Designing an antibody against a Methylobacterium DUF2267 protein

The binder, an antibody Fv, covers a largely hydrophobic, helical surface of a DUF2267 domain-containing protein from Methylobacterium, taking in a short loop, the end of the chain and a charged rim. All structures and binding outcomes here are computer predictions, with nothing measured.

Target sequence: MSETDPSADRAATIERLSERLSGFVQGIGMSGADAREIIDRVIASDPQAGDGDLMAKARTWMLIALG

Starting binder: VH: QVQLQQSGPGLVKPSQTLSLTCGISGDSVSASLGFWNWLRQSPSRGLEWLGRTFYFGEWGNDYAVSMKSRITINPDTSRNQFSLQLNSVTPEDTAVYYCAREGLIRTGGSNEREAVWGRGTLVTVSS VL: QSVLTQPPSASGTPGQRVTISCSGSSSNINVLGVNWYQQVPGKPPKLLIYYNNKRPSGVSDRFSGSKSGTSASLAISGLQSEDEADYYCEAYDDSLDSFVFGGGTKLTVL

Backbone model:
Amino acid sequence: MSETDPSADRAATIERLSERLSGFVQGIGMSGADAREIIDRVIASDPQAGDGDLMAKARTWMLIALG
Amino acid sequence: QVQLQQSGPGLVKPSQTLSLTCGISGDSVSASLGFWNWLRQSPSRGLEWLGRTFYFGEWGNDYAVSMKSRITINPDTSRNQFSLQLNSVTPEDTAVYYCAREGLIRTGGSNEREAVWGRGTLVTVSS
Amino acid sequence: QSVLTQPPSASGTPGQRVTISCSGSSSNINVLGVNWYQQVPGKPPKLLIYYNNKRPSGVSDRFSGSKSGTSASLAISGLQSEDEADYYCEAYDDSLDSFVFGGGTKLTVL
Repeated sequence: MSETDPSADRAATIERLSERLSGFVQGIGMSGADAREIIDRVIASDPQAGDGDLMAKARTWMLIALG
Repeated sequence: QVQLQQSGPGLVKPSQTLSLTCGISGDSVSASLGFWNWLRQSPSRGLEWLGRTFYFGEWGNDYAVSMKSRITINPDTSRNQFSLQLNSVTPEDTAVYYCAREGLIRTGGSNEREAVWGRGTLVTVSS
Repeated sequence: QSVLTQPPSASGTPGQRVTISCSGSSSNINVLGVNWYQQVPGKPPKLLIYYNNKRPSGVSDRFSGSKSGTSASLAISGLQSEDEADYYCEAYDDSLDSFVFGGGTKLTVL
């Protein structure tokens, strides 16, 4: 097992979720920068969550940020 | 330009259901960038968000936790409007009720934040 | 009682800079940022600032917003008599699953 760098793991998770959410983010008209910022906060809010839970929460928070 | 027109009775008796309707012109209630909100304002509690409806491939709702047991917000695409029903009202539900569109609007190839509020409807809950 | 605390009043003279504070917690201000609304008497609220410091189209750059820790601030530069209104902060509160508003600040232009 390779050692993981926590900051690299977080960056990789942000990129992975951003790619998987790109259609949703485009559909709601949010900028890529704002979307990444929300994804980062979602990861911080639940550091034990798997990708599925993080994606559901990210979509929810993105809709809340819009109004 | 989006415009909102509210309608509904201004007087409701305790224990009855408060029902309001918000008509929409200049946009569709099923537009994917818009969120259709109900809010209220009273001197004792100030501004309160009640809930919203929206369409993102399917219809969704979010309700304030404090209201969740009593509130329903429904779209009506055929009339291009959305409604509020609040069950089992008490005098504490007396307020000015607002409908509002919050969200983005596409303008000239970019998305801009838009917030449009109705004029408000005073609803008094009294025997 | 609101979970977002604002001073009940503020004042300034034309041309001055005025700030209005909004104090919250990590369960609201630090979740998705802060919005600010202006309400002229007899009218519905109007959005001035969203997501801490962004202005909708048509809002003067005399209005600016900032956030630090669990507090937010609305600043109005070049104060004008037309700025006399009530000002509300708003944030999403994750513990209440709701948008919450501050109690409002009545701004007087002397």

Numbering is sequential along each chain. Binder residues are marked heavy-chain or light-chain, and the rest are the target's. Each mutant is built on the running best and compared with it, and its substitutions carry forward only if it takes that place.

Q: Do light-chain Leu32 to Tyr, Lys54 to Thr and Asp94 to Leu compromise binding?

A: Yes, predicted binding is compromised. Light-chain Leu32 normally nestles against Ile38, Trp61 and Ile64, light-chain Lys54 pairs with Asp34, and light-chain Asp94 touches Trp61. The mutant has no reliable placement, but threonine cannot form that salt bridge, and tyrosine may crowd the hydrophobic patch.

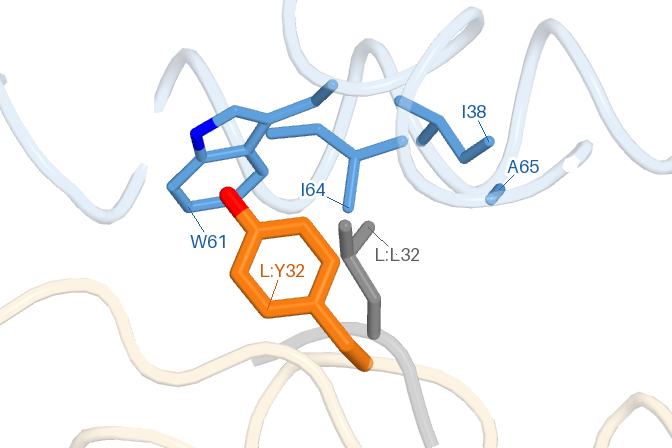
Light-chain Leu32 to Tyr near Ile38, Trp61 and Ile64, with the old side chain gray, the new one orange and target residues blue. The close-ups each come from a single predicted structure, whose polar contacts are dashed; the description keeps to bonds found in a majority of the models.

Q: Will heavy-chain Leu33 to Asp let the binder engage the target more strongly?

A: No, about as strongly, by prediction. Leucine rests on Ile28, while aspartate makes no lasting contact. That hydrophobic touch seems dispensable here.

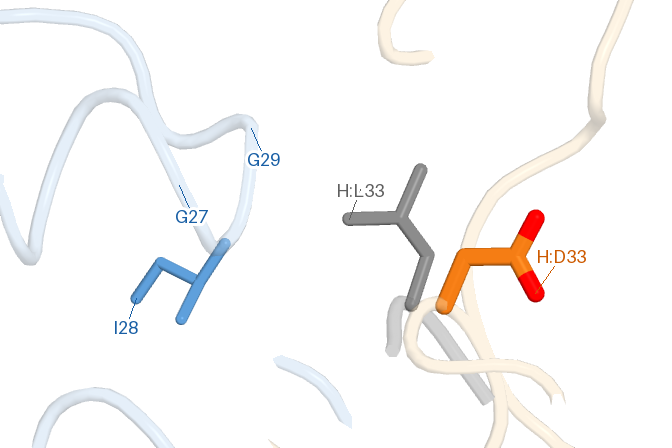
Heavy-chain Leu33 to Asp beside Gly27, Ile28 and Gly29.

Q: True or false: with heavy-chain Leu104 to Val and Arg113 to Ala, plus light-chain Val31 to Gly, the binder no longer matches the running best.

A: True, it is predicted to bind less well. Originally, heavy-chain Leu104 lies against Leu66, heavy-chain Arg113 hydrogen-bonds to the Leu66 backbone, and light-chain Val31 meets Trp61. All three side chains shrink, but the resulting complex is too uncertain to show which loss matters.

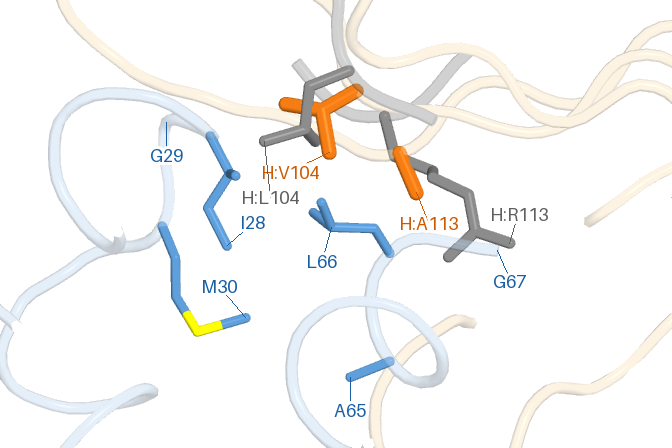
Heavy-chain Leu104 to Val and Arg113 to Ala near Gly29, Ala65 and Leu66.

Q: Do heavy-chain Arg52 to Leu and light-chain Asn30 to Gly and Lys54 to Arg make a better or a worse binder?

A: A worse binder, as computed, with no dependable pose. Light-chain Asn30 only grazes Arg41 to begin with, and light-chain position 54 keeps the charge that pairs with Asp34. Suspicion falls on heavy-chain Arg52, which touches Ile64 and gives the Leu63 backbone a hydrogen bond that leucine cannot supply.

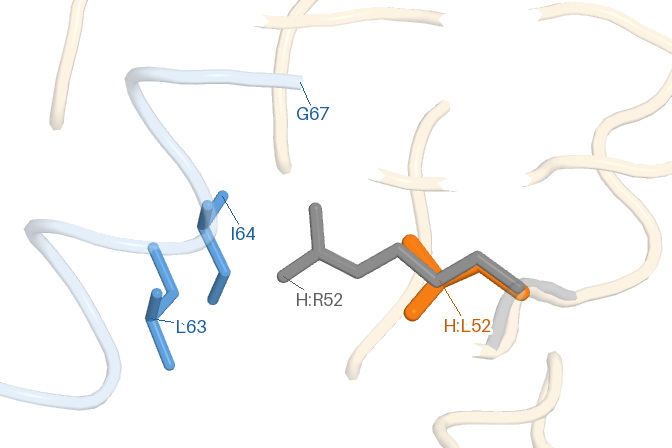
Heavy-chain Arg52 to Leu near Leu63, Ile64 and Gly67.

Q: Tell me if heavy-chain Phe35 to Ala with light-chain Asn30 to Tyr compromises binding.

A: No, modelled binding is intact. Alanine gives up the ring's contacts with Leu63, Leu66 and Gly67, and heavy-chain Arg52 and Phe54 lose their hold on Leu63. However, light-chain Tyr30 lies against Arg41 and adds a backbone hydrogen bond, so gains may offset losses.

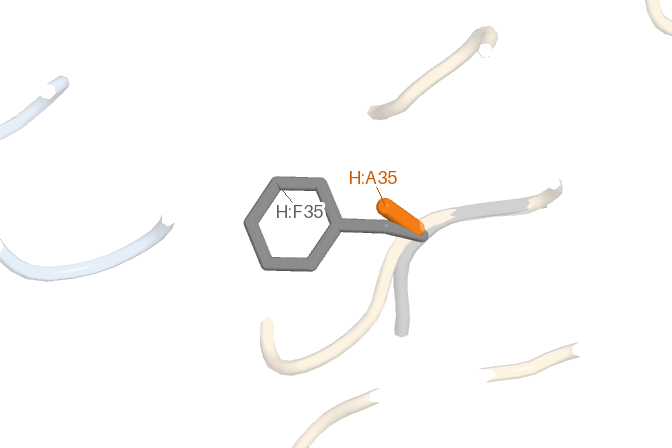
Heavy-chain Phe35 to Ala in close-up.

Q: Will heavy-chain Glu102 to Phe and light-chain Tyr51 to His strengthen the grip?

A: Yes, the predicted grip is stronger, and this becomes the running best. Phenylalanine sits on Gly67 as glutamate did, and a neutral ring may suit the chain's end better than an acid. Heavy-chain Asn37 also gains a hydrogen bond to the Gly67 backbone. Histidine merely brushes Ala65, giving up the tyrosine's hydrogen bonds to Glu37 and Arg41. Neither substitution can be credited alone.

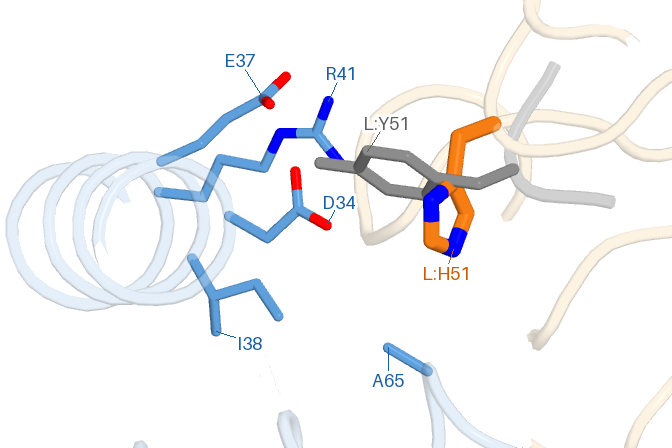
Light-chain Tyr51 to His near Glu37, Arg41 and Ala65.

Q: True or false: with heavy-chain Phe102 to Leu and light-chain Tyr92 to Val, the binder falls behind the running best.

A: True, it is expected to bind less well. Leucine scarcely reaches Gly67, valine loses the tyrosine's contact with Ile64, and hydrogen bonds to the Leu66 and Gly67 backbone disappear. The smaller side chains apparently cover this region less well than the rings.

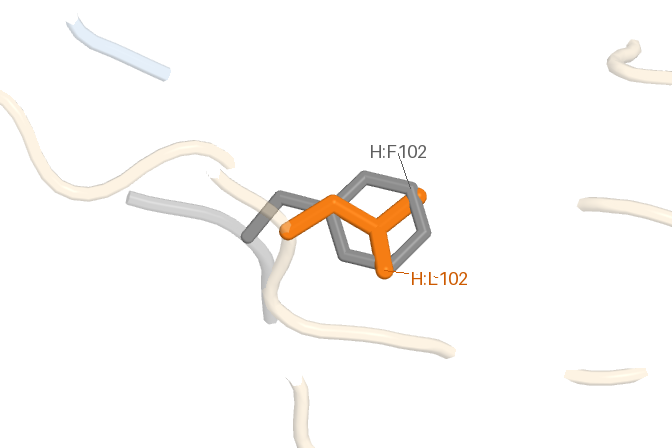
Heavy-chain Phe102 to Leu in close-up.

Q: Could you assess whether heavy-chain Arg52 to Phe and Phe56 to Val give a better or a worse binder?

A: A worse one, by prediction, and its position is unresolved. In the running best, heavy-chain Arg52 hydrogen-bonds to the backbone of Leu63 and Gly67, while heavy-chain Phe56 leans on Ile28. Phenylalanine cannot donate those bonds, and valine has less reach, so either could be responsible.

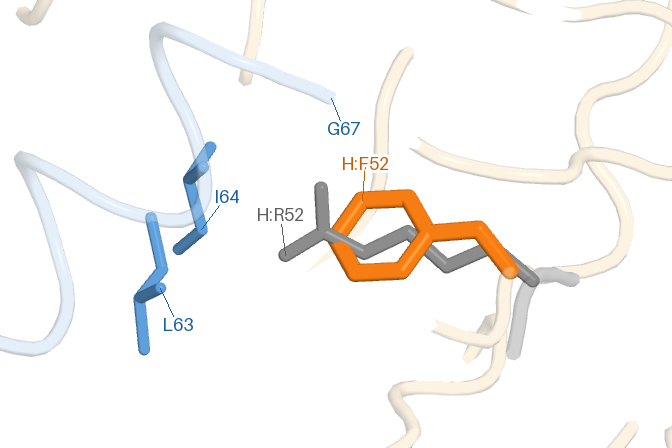
Heavy-chain Arg52 to Phe near Leu63, Ile64 and Gly67.

Q: Is binding compromised by heavy-chain Leu33 to Ile and light-chain Asp94 to Ser?

A: No, computed binding holds steady. Isoleucine settles on Ile28 and serine on Trp61, where their predecessors make only glancing contact, but heavy-chain Leu104 leaves Gly29. These small adjustments bring no net gain.

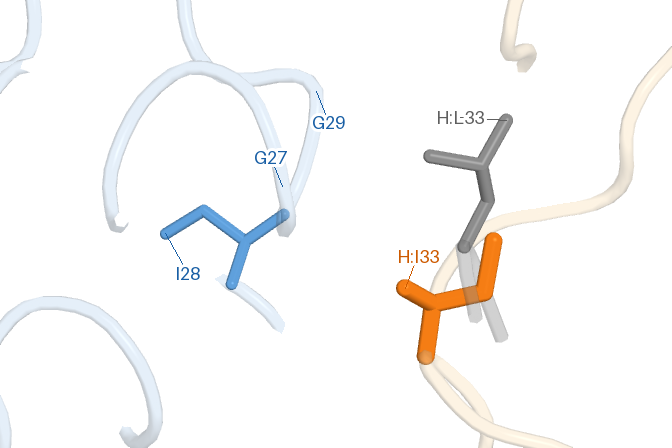
Heavy-chain Leu33 to Ile beside Gly27, Ile28 and Gly29.

Q: Will heavy-chain Leu33 to Val and Phe35 to Trp, with light-chain Tyr92 to Val, tighten engagement?

A: No, predicted engagement is far weaker, and no credible pose emerges. Heavy-chain Leu33 contributes little contact beforehand. More plausibly, tryptophan overfills the space heavy-chain Phe35 occupies by Leu63, Leu66 and Gly67, while valine again forfeits the light-chain Tyr92 contact with Ile64.

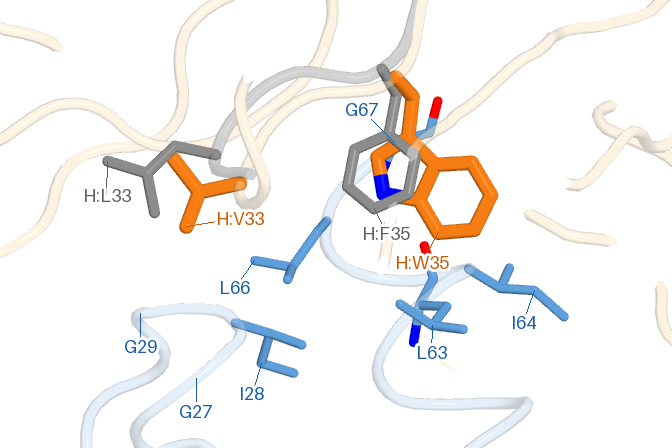
Heavy-chain Phe35 to Trp and Leu33 to Val near Ile28, Leu63, Leu66 and Gly67.

Q: True or false: with heavy-chain Phe35 to Tyr, the binder no longer binds as well as the running best.

A: True, modelled binding is poorer, and the placement is uncertain. The only addition is a hydroxyl on the ring facing Leu63, Leu66 and Gly67. Together with the alanine and tryptophan mutants, this suggests a snug site that accepts shrinkage more readily than extra bulk.

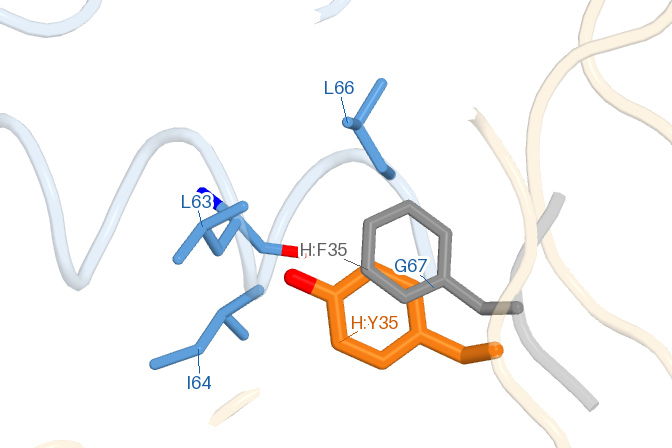
Heavy-chain Phe35 to Tyr near Leu63, Leu66 and Gly67.

Q: Do heavy-chain Leu104 to Val and Arg113 to Gly, plus light-chain Val31 to Ala, turn this into a better or a worse binder?

A: A better binder, as predicted, and the new running best. Valine only skims Ala65 through Gly67, where leucine pressed on Gly29 and Leu66. Glycine drops the arginine's hydrogen bond to Ala65, while alanine still meets Trp61. The binder shifts, bringing heavy-chain Arg106 onto Ile64 and the Ala65 backbone, and heavy-chain Leu33 onto Leu66. Trimming may permit this reseating, though similar trimming on the starting binder fared worse, so the exact residues or their context seem to matter.

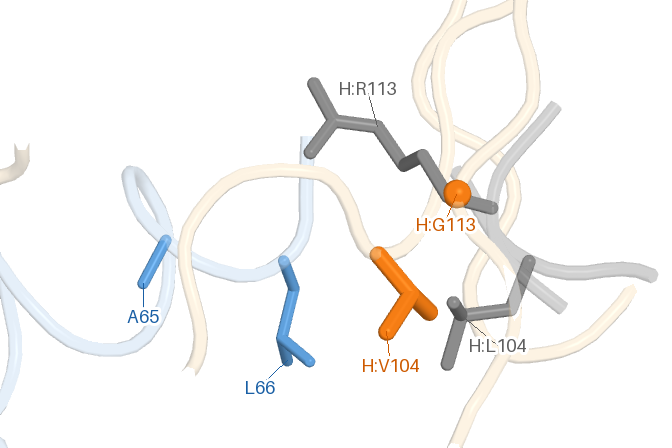
Heavy-chain Leu104 to Val and Arg113 to Gly near Ala65 and Leu66.

Q: Tell me if heavy-chain Gly103 to Arg compromises binding.

A: It doesn't; it strengthens predicted binding and is carried forward. Like glycine, arginine hardly touches Leu66, and heavy-chain Leu33 and Phe56 simply trade contacts on Leu66 and Leu63 for ones on Ile28 and Gly27. The contacts do not explain the gain.

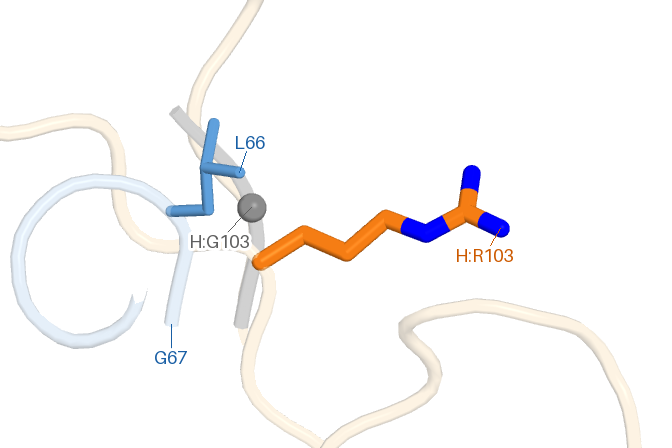
Heavy-chain Gly103 to Arg near Leu66 and Gly67.

Q: Will heavy-chain Phe56 to Tyr and Arg106 to Tyr let the binder engage more strongly?

A: Yes, more strongly in the prediction, and both join the running best. Heavy-chain Tyr56 retains the contacts with Phe24, Gly27 and Ile28 and adds hydrogen bonds to the backbone of the last two. Heavy-chain Tyr106 leaves the arginine's site on Ile64 and Ala65 to cover Gly29, Met30, Ser31, Asp34 and Leu66, hydrogen-bonding to Asp34 in place of heavy-chain Thr107 and Gly109. Rings with polar tips probably suit these mixed surfaces, though their separate effects are unknown.

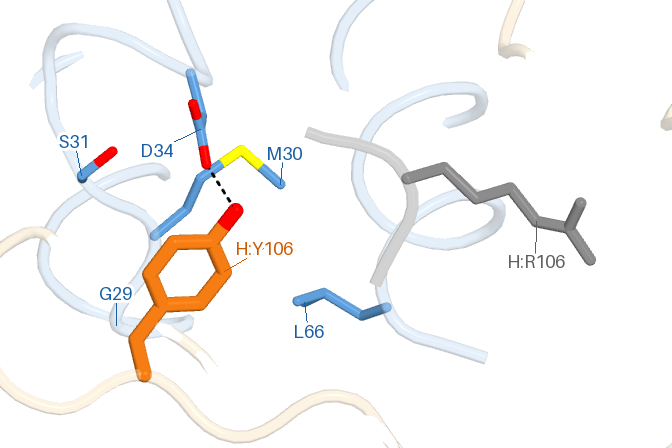
Heavy-chain Arg106 to Tyr near Gly29, Met30, Ser31, Asp34 and Leu66.

Q: True or false: with heavy-chain Leu33 to Tyr and Tyr56 to Thr, the binder falls short of the running best.

A: True, it is computed to bind far less well. Heavy-chain Tyr33 keeps Ile28 and Leu66 and adds Leu63, but threonine abandons Phe24, Gly27 and Ile28, hydrogen bonds included. Heavy-chain Tyr106 also loses its bond to Asp34. Threonine's hydroxyl probably cannot serve without the ring's reach.

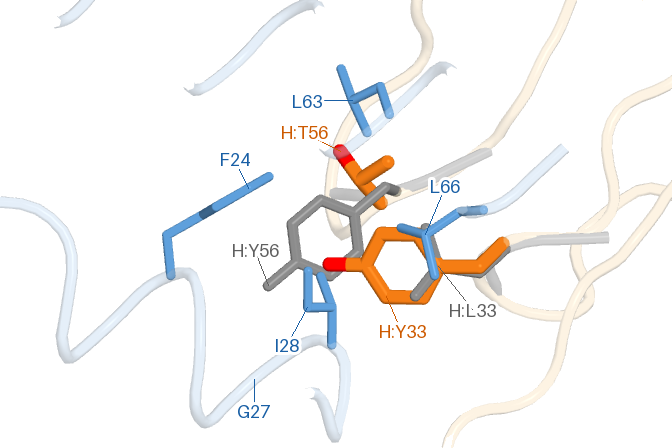
Heavy-chain Leu33 to Tyr and Tyr56 to Thr near Phe24, Gly27, Ile28, Leu63 and Leu66.

The best design overall carries heavy-chain Tyr56, Phe102, Arg103, Val104, Tyr106 and Gly113, with light-chain Ala31 and His51. It is predicted to bind far better than the starting binder, through a confidently modelled interface.

Final binder: VH: QVQLQQSGPGLVKPSQTLSLTCGISGDSVSASLGFWNWLRQSPSRGLEWLGRTFYYGEWGNDYAVSMKSRITINPDTSRNQFSLQLNSVTPEDTAVYYCARFRVIYTGGSNEGEAVWGRGTLVTVSS VL: QSVLTQPPSASGTPGQRVTISCSGSSSNINALGVNWYQQVPGKPPKLLIYHNNKRPSGVSDRFSGSKSGTSASLAISGLQSEDEADYYCEAYDDSLDSFVFGGGTKLTVL

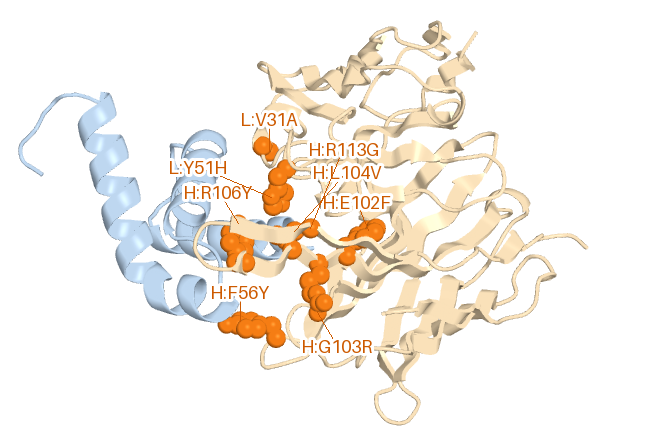
The whole final complex, with the target pale blue, the binder pale orange and side chains that differ from the start as orange spheres.

The predictions favor hydrophobic cover over the target's last helix and chain end: heavy-chain Phe35 at Leu63 and Leu66, heavy-chain Phe102 at Gly67, light-chain Tyr92 at Ile64, and light-chain Leu32 among Ile38, Trp61 and Ile64. They also favor hydrogen-bond donors for exposed polar groups, with heavy-chain Arg52 at the Leu63 backbone, heavy-chain Tyr56 at Gly27 and Ile28, and heavy-chain Tyr106 at Asp34. Heavy-chain Arg103 helps for unclear reasons, and compact residues at heavy-chain 104 and 113 and light-chain 31 help in the right combination.

They argue against enlarging heavy-chain Phe35, replacing heavy-chain Arg52 with a hydrophobic residue, or shrinking the rings at heavy-chain 56 and 102 and light-chain 92. Only the first of these warnings rests on a substitution tested alone.